Q: The target is a helix-turn-helix domain-containing protein from Methylobacterium, possibly just one domain of it: MGWPACDQRRHPVSGVPYAVLRERARAMRLEIGASLDAIAAELGVTTAAVSKWVSDLPEHAAIVEANHQARAERRRLYPVGTRPYVTKLIRAGIAPAERIRLAQEAAR

The starting design is a 74-residue minibinder: HMSKSEKISKIISNLQDIQKAINDFWRSIDEAKAAMLAEGLDPDDFDKSGLDDEAENKVEDNLNEIIEYLKELQ

Structure prediction before any mutation:
Amino acid sequence: MGWPACDQRRHPVSGVPYAVLRERARAMRLEIGASLDAIAAELGVTTAAVSKWVSDLPEHAAIVEANHQARAERRRLYPVGTRPYVTKLIRAGIAPAERIRLAQEAAR
Amino acid sequence: HMSKSEKISKIISNLQDIQKAINDFWRSIDEAKAAMLAEGLDPDDFDKSGLDDEAENKVEDNLNEIIEYLKELQ
């Protein structure tokens, strides 16, 4: 059957069949929720290729939606450019309302 | 003639203006999506590829890092 033959092509550097790389990408996205960049770096392929390979997974759609919601919430609550400072406040155990207040004060 | 410190401050200000413009753009997208969802509409204009997640994180992280390095040089 010639149809799966396109999936038998190999990565030009590693020699790993693309079908294997595709299944590894899907497993990483499904099982550990790895970022598209992390998967691409691990497998030696482009982020766009990874995105294409995982786009049909329900887990991918859930990750994308969760990330969009988290970024929208951060943009609503925190001034732009304060993420490194806020990370330090979280590590110091500062309460959420106080973190927002301190970040707003620092950005002035 | 501007001092090196004054030149660095100007660059930081310009990078912060870029950060604000990017943030304002995404806030407008957030608000448009929220309005469509509140009306029961599907905001099909949203990219579901996940590539915007990677690009936005990289841009934000890199801009923050560059600004911090520049502040250290002052």

Where do they meet?

A: The binder uses two helices and the loop between them. Its first helix lies against target Ala72, Arg75 and Val80, and its loop reaches target Ser51 and His60. Its second helix presents acidic side chains to target His68, Arg71, Arg74, Arg75 and Arg83, and also meets a patch around target Asp37. All structures and effects here come from computational prediction, not from measurement. Each candidate is compared with the parent sequence, the best design up to that point.

Q: What happens with glutamate in place of Lys58, in the binder's second helix?

A: Predicted affinity falls sharply. Lys58 forms a salt bridge with target Asp37, and reversing its charge probably turns attraction into repulsion. The candidate cannot be placed reliably on the target, so its contacts are unknown. Lysine stays.

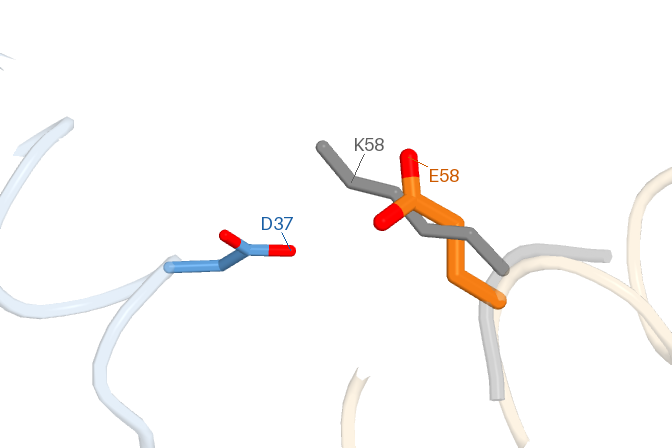
Glutamate (orange) in place of binder Lys58 (gray), overlaid on the parent's pose, with target Asp37 (blue). Dashes in these pictures mark polar contacts in a single prediction; the text follows the consensus of the predictions, so the two can differ.

Q: And leucine in place of Asp52, early in that helix?

A: This substitution is expected to help, and it enters the parent sequence. Asp52 hydrogen-bonds to target His68 and pairs with target Arg71, whereas leucine only grazes His68. However, binder Asp47 now hydrogen-bonds to His68 and rests against target Val64. Removing one aspartate may let another take up a better position at the histidine.

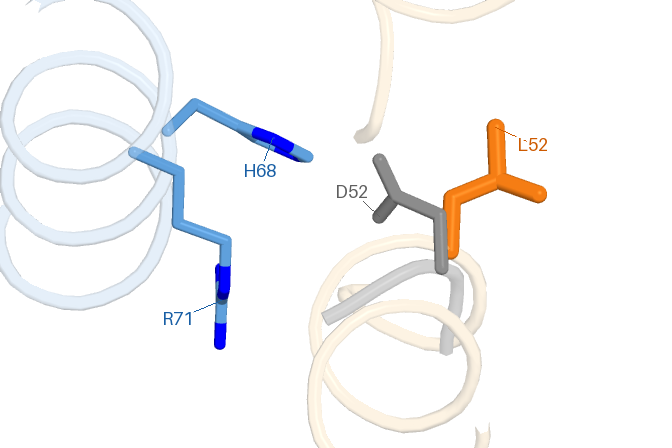
Leucine in place of binder Asp52, with target His68 and Arg71.

Q: What about glycine in place of Glu54 together with leucine in place of Glu60, both in the second helix?

A: The pair is predicted to be very damaging and is dropped. Glu54 hydrogen-bonds to the backbone of target Leu36 and Asp37, while Glu60 forms salt bridges with target Arg74 and Arg83. Neither new side chain can do that, and glycine may also loosen the helix. No dependable binding arrangement emerges, and the two effects cannot be separated.

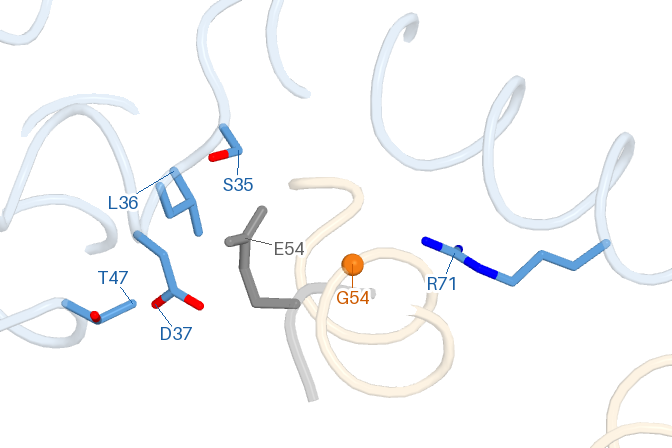
Glycine in place of binder Glu54, overlaid on the parent's pose, with target Ser35, Leu36, Asp37, Thr47 and Arg71.

Q: How does the binder's loop respond to proline in place of Ser49?

A: Proline is predicted to be tolerated, and the parent sequence stays as it is. This position hydrogen-bonds to target Ser51 through its backbone, which proline also manages, so the side chain seems to matter little. Elsewhere, binder Arg27 eases away from target Arg75 without evident cost.

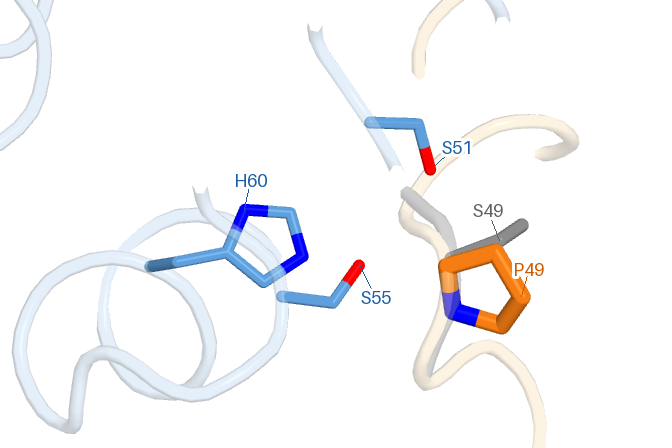
Proline in place of binder Ser49, with target Ser51, Ser55 and His60.

Q: And alanine in place of Asn23, in the first helix?

A: Predicted affinity is about the same, so asparagine remains. Asn23 lies against target Arg75 and Val80. Alanine keeps only the Val80 contact, and binder Arg27 also loses its packing against Arg75. The amide apparently adds little here.

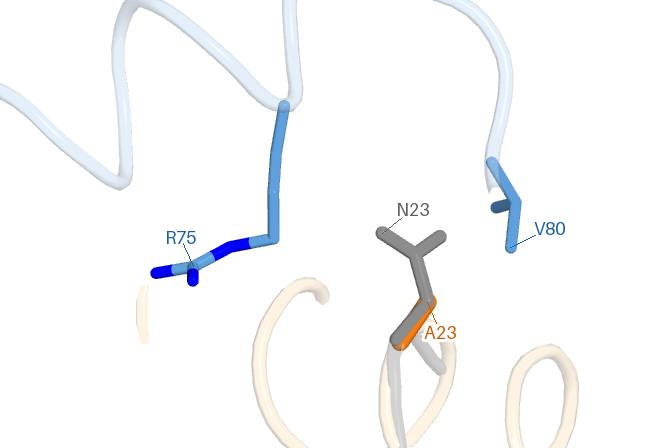
Alanine in place of binder Asn23, with target Arg75 and Val80.

Q: What does threonine in place of Asp53 do in the second helix?

A: It is expected to hurt and is not kept. Asp53 hydrogen-bonds to target Asn67 and forms a salt bridge with target Arg71. Threonine trades these for a hydrogen bond to target His68, while binder Asp47 loses its contact with target Val64. A neutral hydroxyl is probably a poor replacement for a negative charge beside arginine.

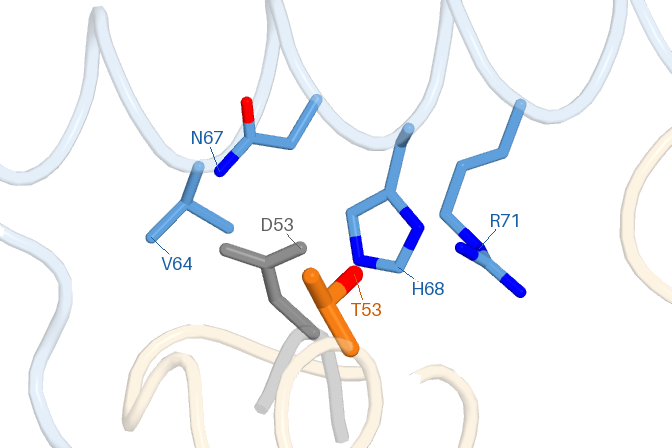
Threonine in place of binder Asp53, with target Val64, Asn67, His68 and Arg71.

Q: How about lysine in place of Leu37, in the binder's first helix?

A: Predicted affinity rises, and this candidate becomes the parent sequence. Neither residue touches the target consistently in this comparison, so the contacts do not explain the gain. Lysine may simply suit a position open to water better than leucine does.

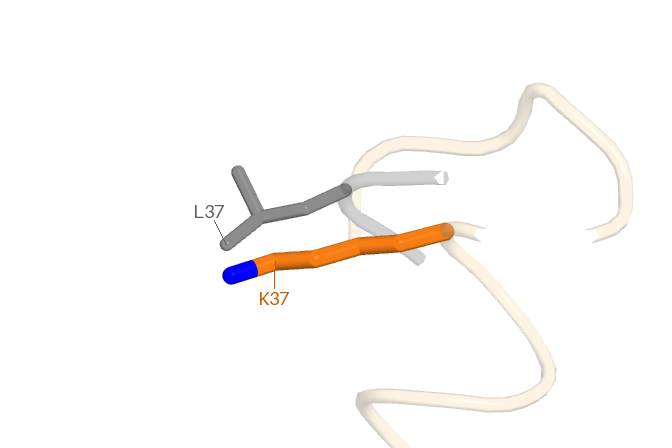
Lysine in place of binder Leu37, with no target residue close enough to draw.

Q: Suppose the binder has leucine in place of Gln19 and phenylalanine in place of Asn64, one in each helix?

A: Together they are predicted to be damaging, and neither is carried forward. Gln19 skims target Val80 and Gly81, while leucine skims only Val80. Phenylalanine extends the contact of Asn64 with target Pro84 to Gly81 and Arg83. Binder Asn57 gains a hydrogen bond to target Arg71, but binder Asp53 no longer rests on target His68. The broader contact brings no net benefit, though either substitution could be responsible.

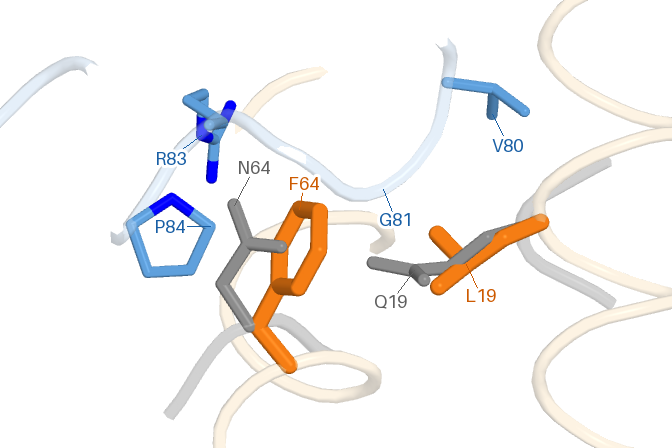
Phenylalanine in place of binder Asn64 and leucine in place of Gln19, with target Val80, Gly81, Arg83 and Pro84.

Q: What follows from threonine in place of Asp47, in the loop?

A: Predicted affinity falls steeply, so aspartate stays. Asp47 sits against target Val64 and His68 and hydrogen-bonds to the histidine, whereas threonine merely brushes Val64. New contacts elsewhere, including a salt bridge from binder Lys37 to target Glu65, do not compensate. This suggests that the bond to His68 anchors the loop.

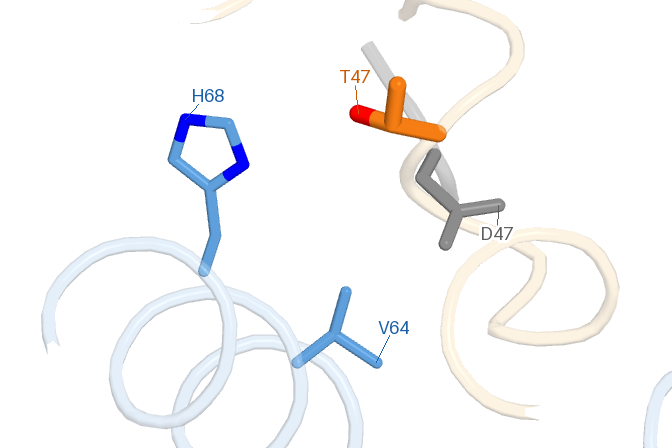
Threonine in place of binder Asp47, with target Val64 and His68.

Q: And serine in place of binder Gln19, on its own?

A: That is expected to hurt, and glutamine is retained. The shorter serine loses the faint contacts with target Val80 and Gly81, while binder Asn57 gains a hydrogen bond to target Arg71. These changes hardly explain the result; serine's weaker tendency to form helices might contribute.

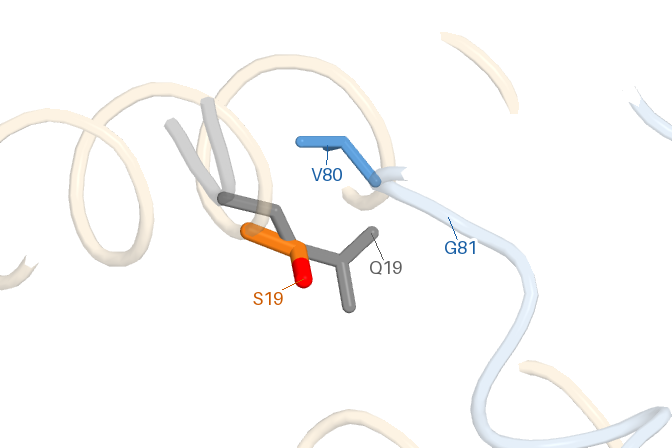
Serine in place of binder Gln19, with target Val80 and Gly81.

Q: What of glutamate in place of Arg27 in the first helix, plus glutamine in place of Glu56 in the second?

A: This candidate is predicted to be severely damaging and is set aside. Glu56 forms salt bridges with target Arg71 and Arg75. Glutamine still lies against Arg71 but has no charge to pair with it. Position 27 loses only glancing contacts with target Arg75 and Arg76. The missing salt bridges are the likelier cause, although neither substitution appears alone.

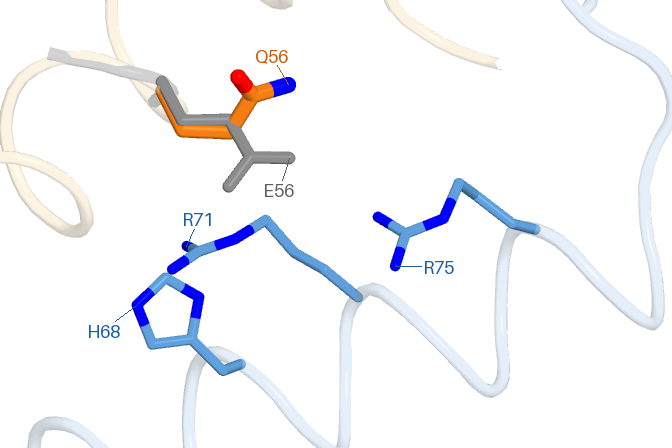
Glutamine in place of binder Glu56, with target His68, Arg71 and Arg75.

Q: And arginine in place of Lys33 in the first helix, with aspartate in place of Asn57 in the second?

A: The combination is predicted to be advantageous, and both join the parent sequence. Lys33 has no stable partner, but arginine lies against target His68 and hydrogen-bonds to Gln69. Asn57 scarcely reaches target Arg71, whereas the similarly sized aspartate forms salt bridges with Arg71, Arg74 and Arg83. Binder Asp53 also shifts its packing from target His68 to Val64. Added negative charge plausibly suits the arginine cluster, but the credit belongs to the pair.

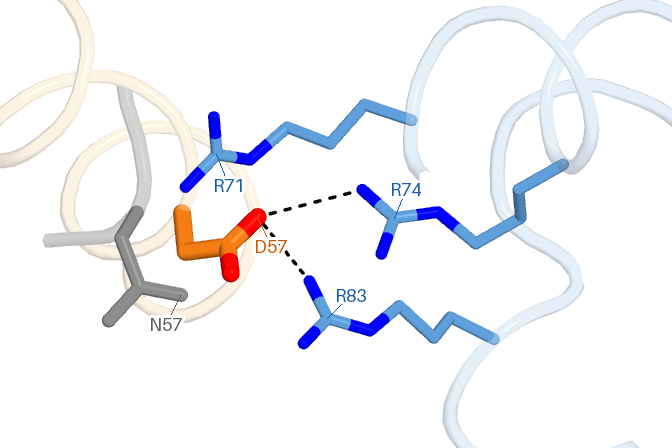
Aspartate in place of binder Asn57, with target Arg71, Arg74 and Arg83.

Q: How does tyrosine in place of binder Glu54 fare?

A: It is predicted to be tolerated, with no clear gain, and is not adopted. Glutamate bonds to the backbone of target Leu36 and Asp37 but sits near the negative charge of Asp37. Tyrosine instead leans on target Asp37 and Thr47, and binder Asp57 loses its bridge to target Arg83. New packing and reduced repulsion may offset the lost bonds.

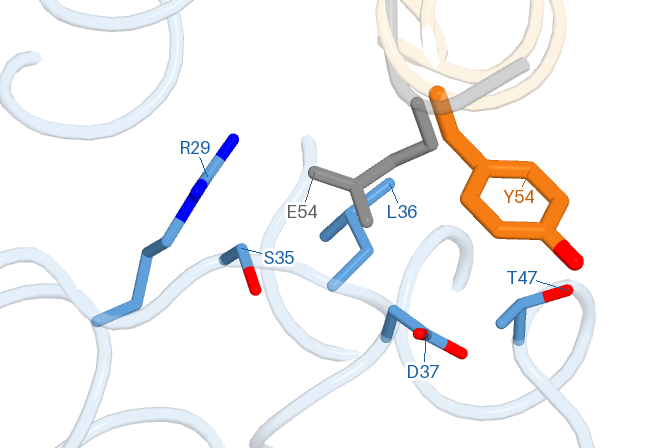
Tyrosine in place of binder Glu54, with target Arg29, Ser35, Leu36, Asp37 and Thr47.

Q: What about tyrosine in place of Asp47, in the loop?

A: It is expected to hurt badly, so the parent sequence stands. The ring touches target His68 without making aspartate's hydrogen bond, and binder Trp26 and Phe46 both lose their packing against that histidine. As with threonine, the position appears to need a small carboxylate that can bond to His68.

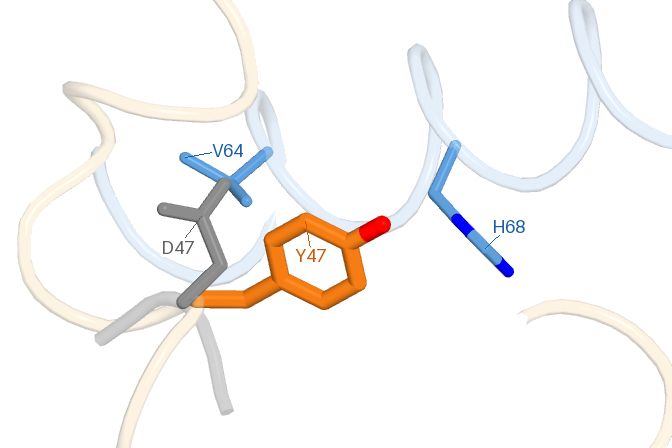
Tyrosine in place of binder Asp47, with target Val64 and His68.

Q: And lysine in place of binder Arg27?

A: Predicted affinity holds steady, and arginine is kept. Both side chains rest against target Arg75, and both are long and positively charged, which probably makes them interchangeable here.

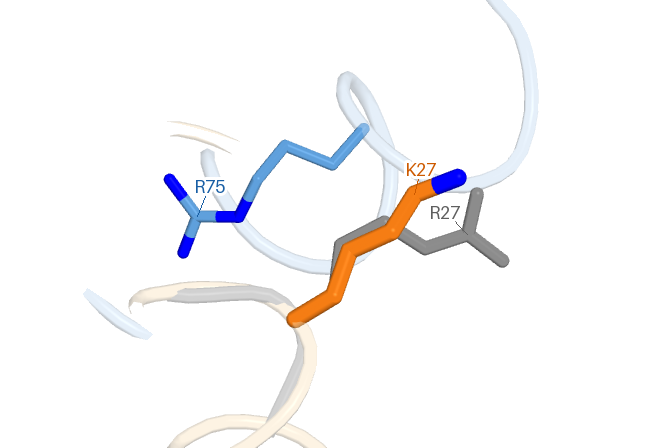
Lysine in place of binder Arg27, with target Arg75.

Q: What about glutamine in place of that same Arg27?

A: This too is predicted to be tolerated, without displacing the parent sequence. Glutamine makes only slight contact with target Arg75, so neither close packing nor positive charge seems necessary. That points further toward Glu56 in the earlier paired substitution, though glutamate at position 27 could behave differently.

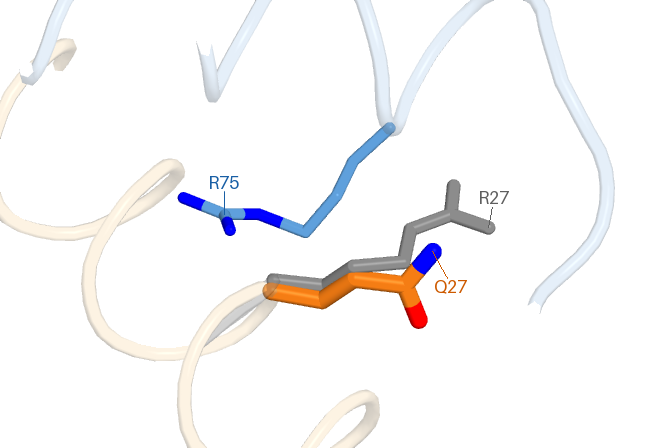
Glutamine in place of binder Arg27, with target Arg75.

Q: What happens with tyrosine in place of Trp26, in the first helix?

A: Predicted affinity falls a long way, and tryptophan stays. Trp26 spans target His68 and Arg75, while the smaller tyrosine reaches only Arg75. In the binder's loop, Phe46 comes off target His68 and Asp44 off target Glu65, although binder Asp53 gains contact with His68. The larger ring system probably supports the surrounding packing as well as its own.

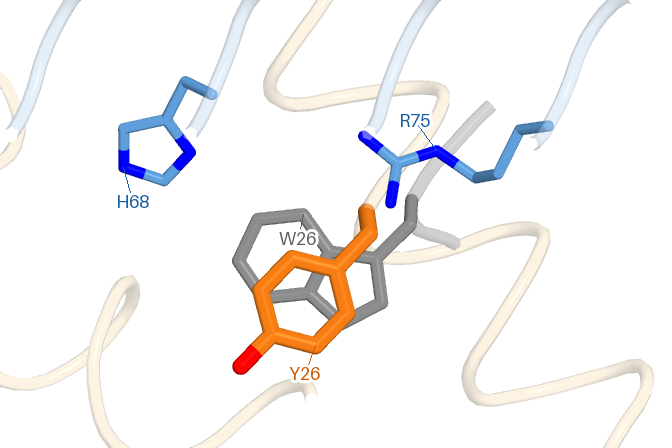
Tyrosine in place of binder Trp26, with target His68 and Arg75.

Q: And asparagine in place of Ser49, in the loop?

A: It is expected to make little difference and is not taken up. The backbone hydrogen bond to target Ser51 persists, and binder Glu60 gains packing against target Arg83. As with proline, the backbone seems to do the work.

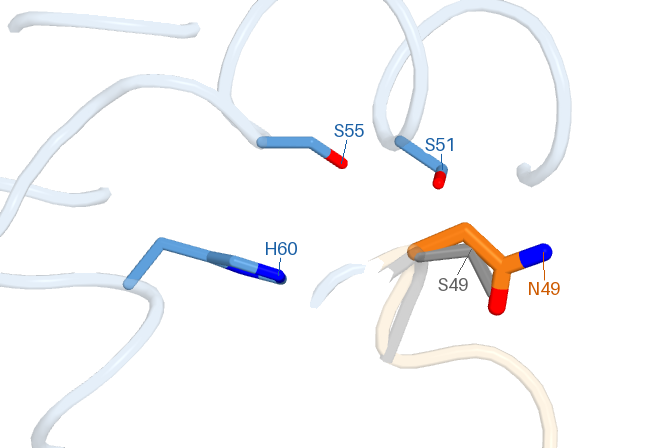
Asparagine in place of binder Ser49, with target Ser51, Ser55 and His60.

Q: Which design comes out best overall?

A: It has arginine in place of Lys33, lysine in place of Leu37, leucine in place of Asp52 and aspartate in place of Asn57. Its predicted affinity is far above that of the start. The interface is modelled with confidence, and in it binder Lys37 hydrogen-bonds to target Gln69.

Its sequence is: HMSKSEKISKIISNLQDIQKAINDFWRSIDEARAAMKAEGLDPDDFDKSGLLDEAEDKVEDNLNEIIEYLKELQ

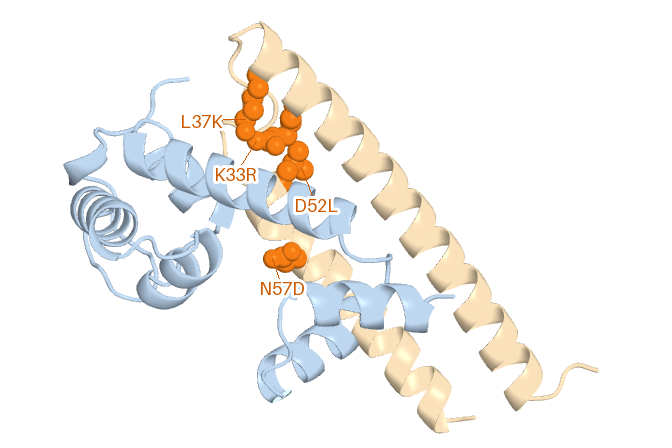
The whole final complex, with the target pale blue, the binder pale orange and side chains that differ from the start as orange spheres.

Q: So what does this target want from a binder?

A: The predictions favor acidic side chains facing target Arg71, Arg74, Arg75 and Arg83. Binder Asp53 has the most direct support, while the evidence for Glu56, Asp57 and Glu60 comes from paired substitutions. Opposite target Asp37, they favor a positive charge, as in binder Lys58.

Around target His68, they favor the large ring of binder Trp26, a hydrogen bond from Asp47, and leucine over aspartate at position 52. Long basic side chains at binder positions 33 and 37 reach target Gln69, though only Lys37 shows a predicted benefit on its own.

Binder positions 23, 27 and 49 accept the single substitutions examined, and position 54 accepts tyrosine, whereas position 19 prefers glutamine to serine. The predictions argue against neutralizing the acids at positions 53, 56 and 60, reversing the charge of Lys58, shrinking Trp26 or giving up the hydrogen bond from Asp47.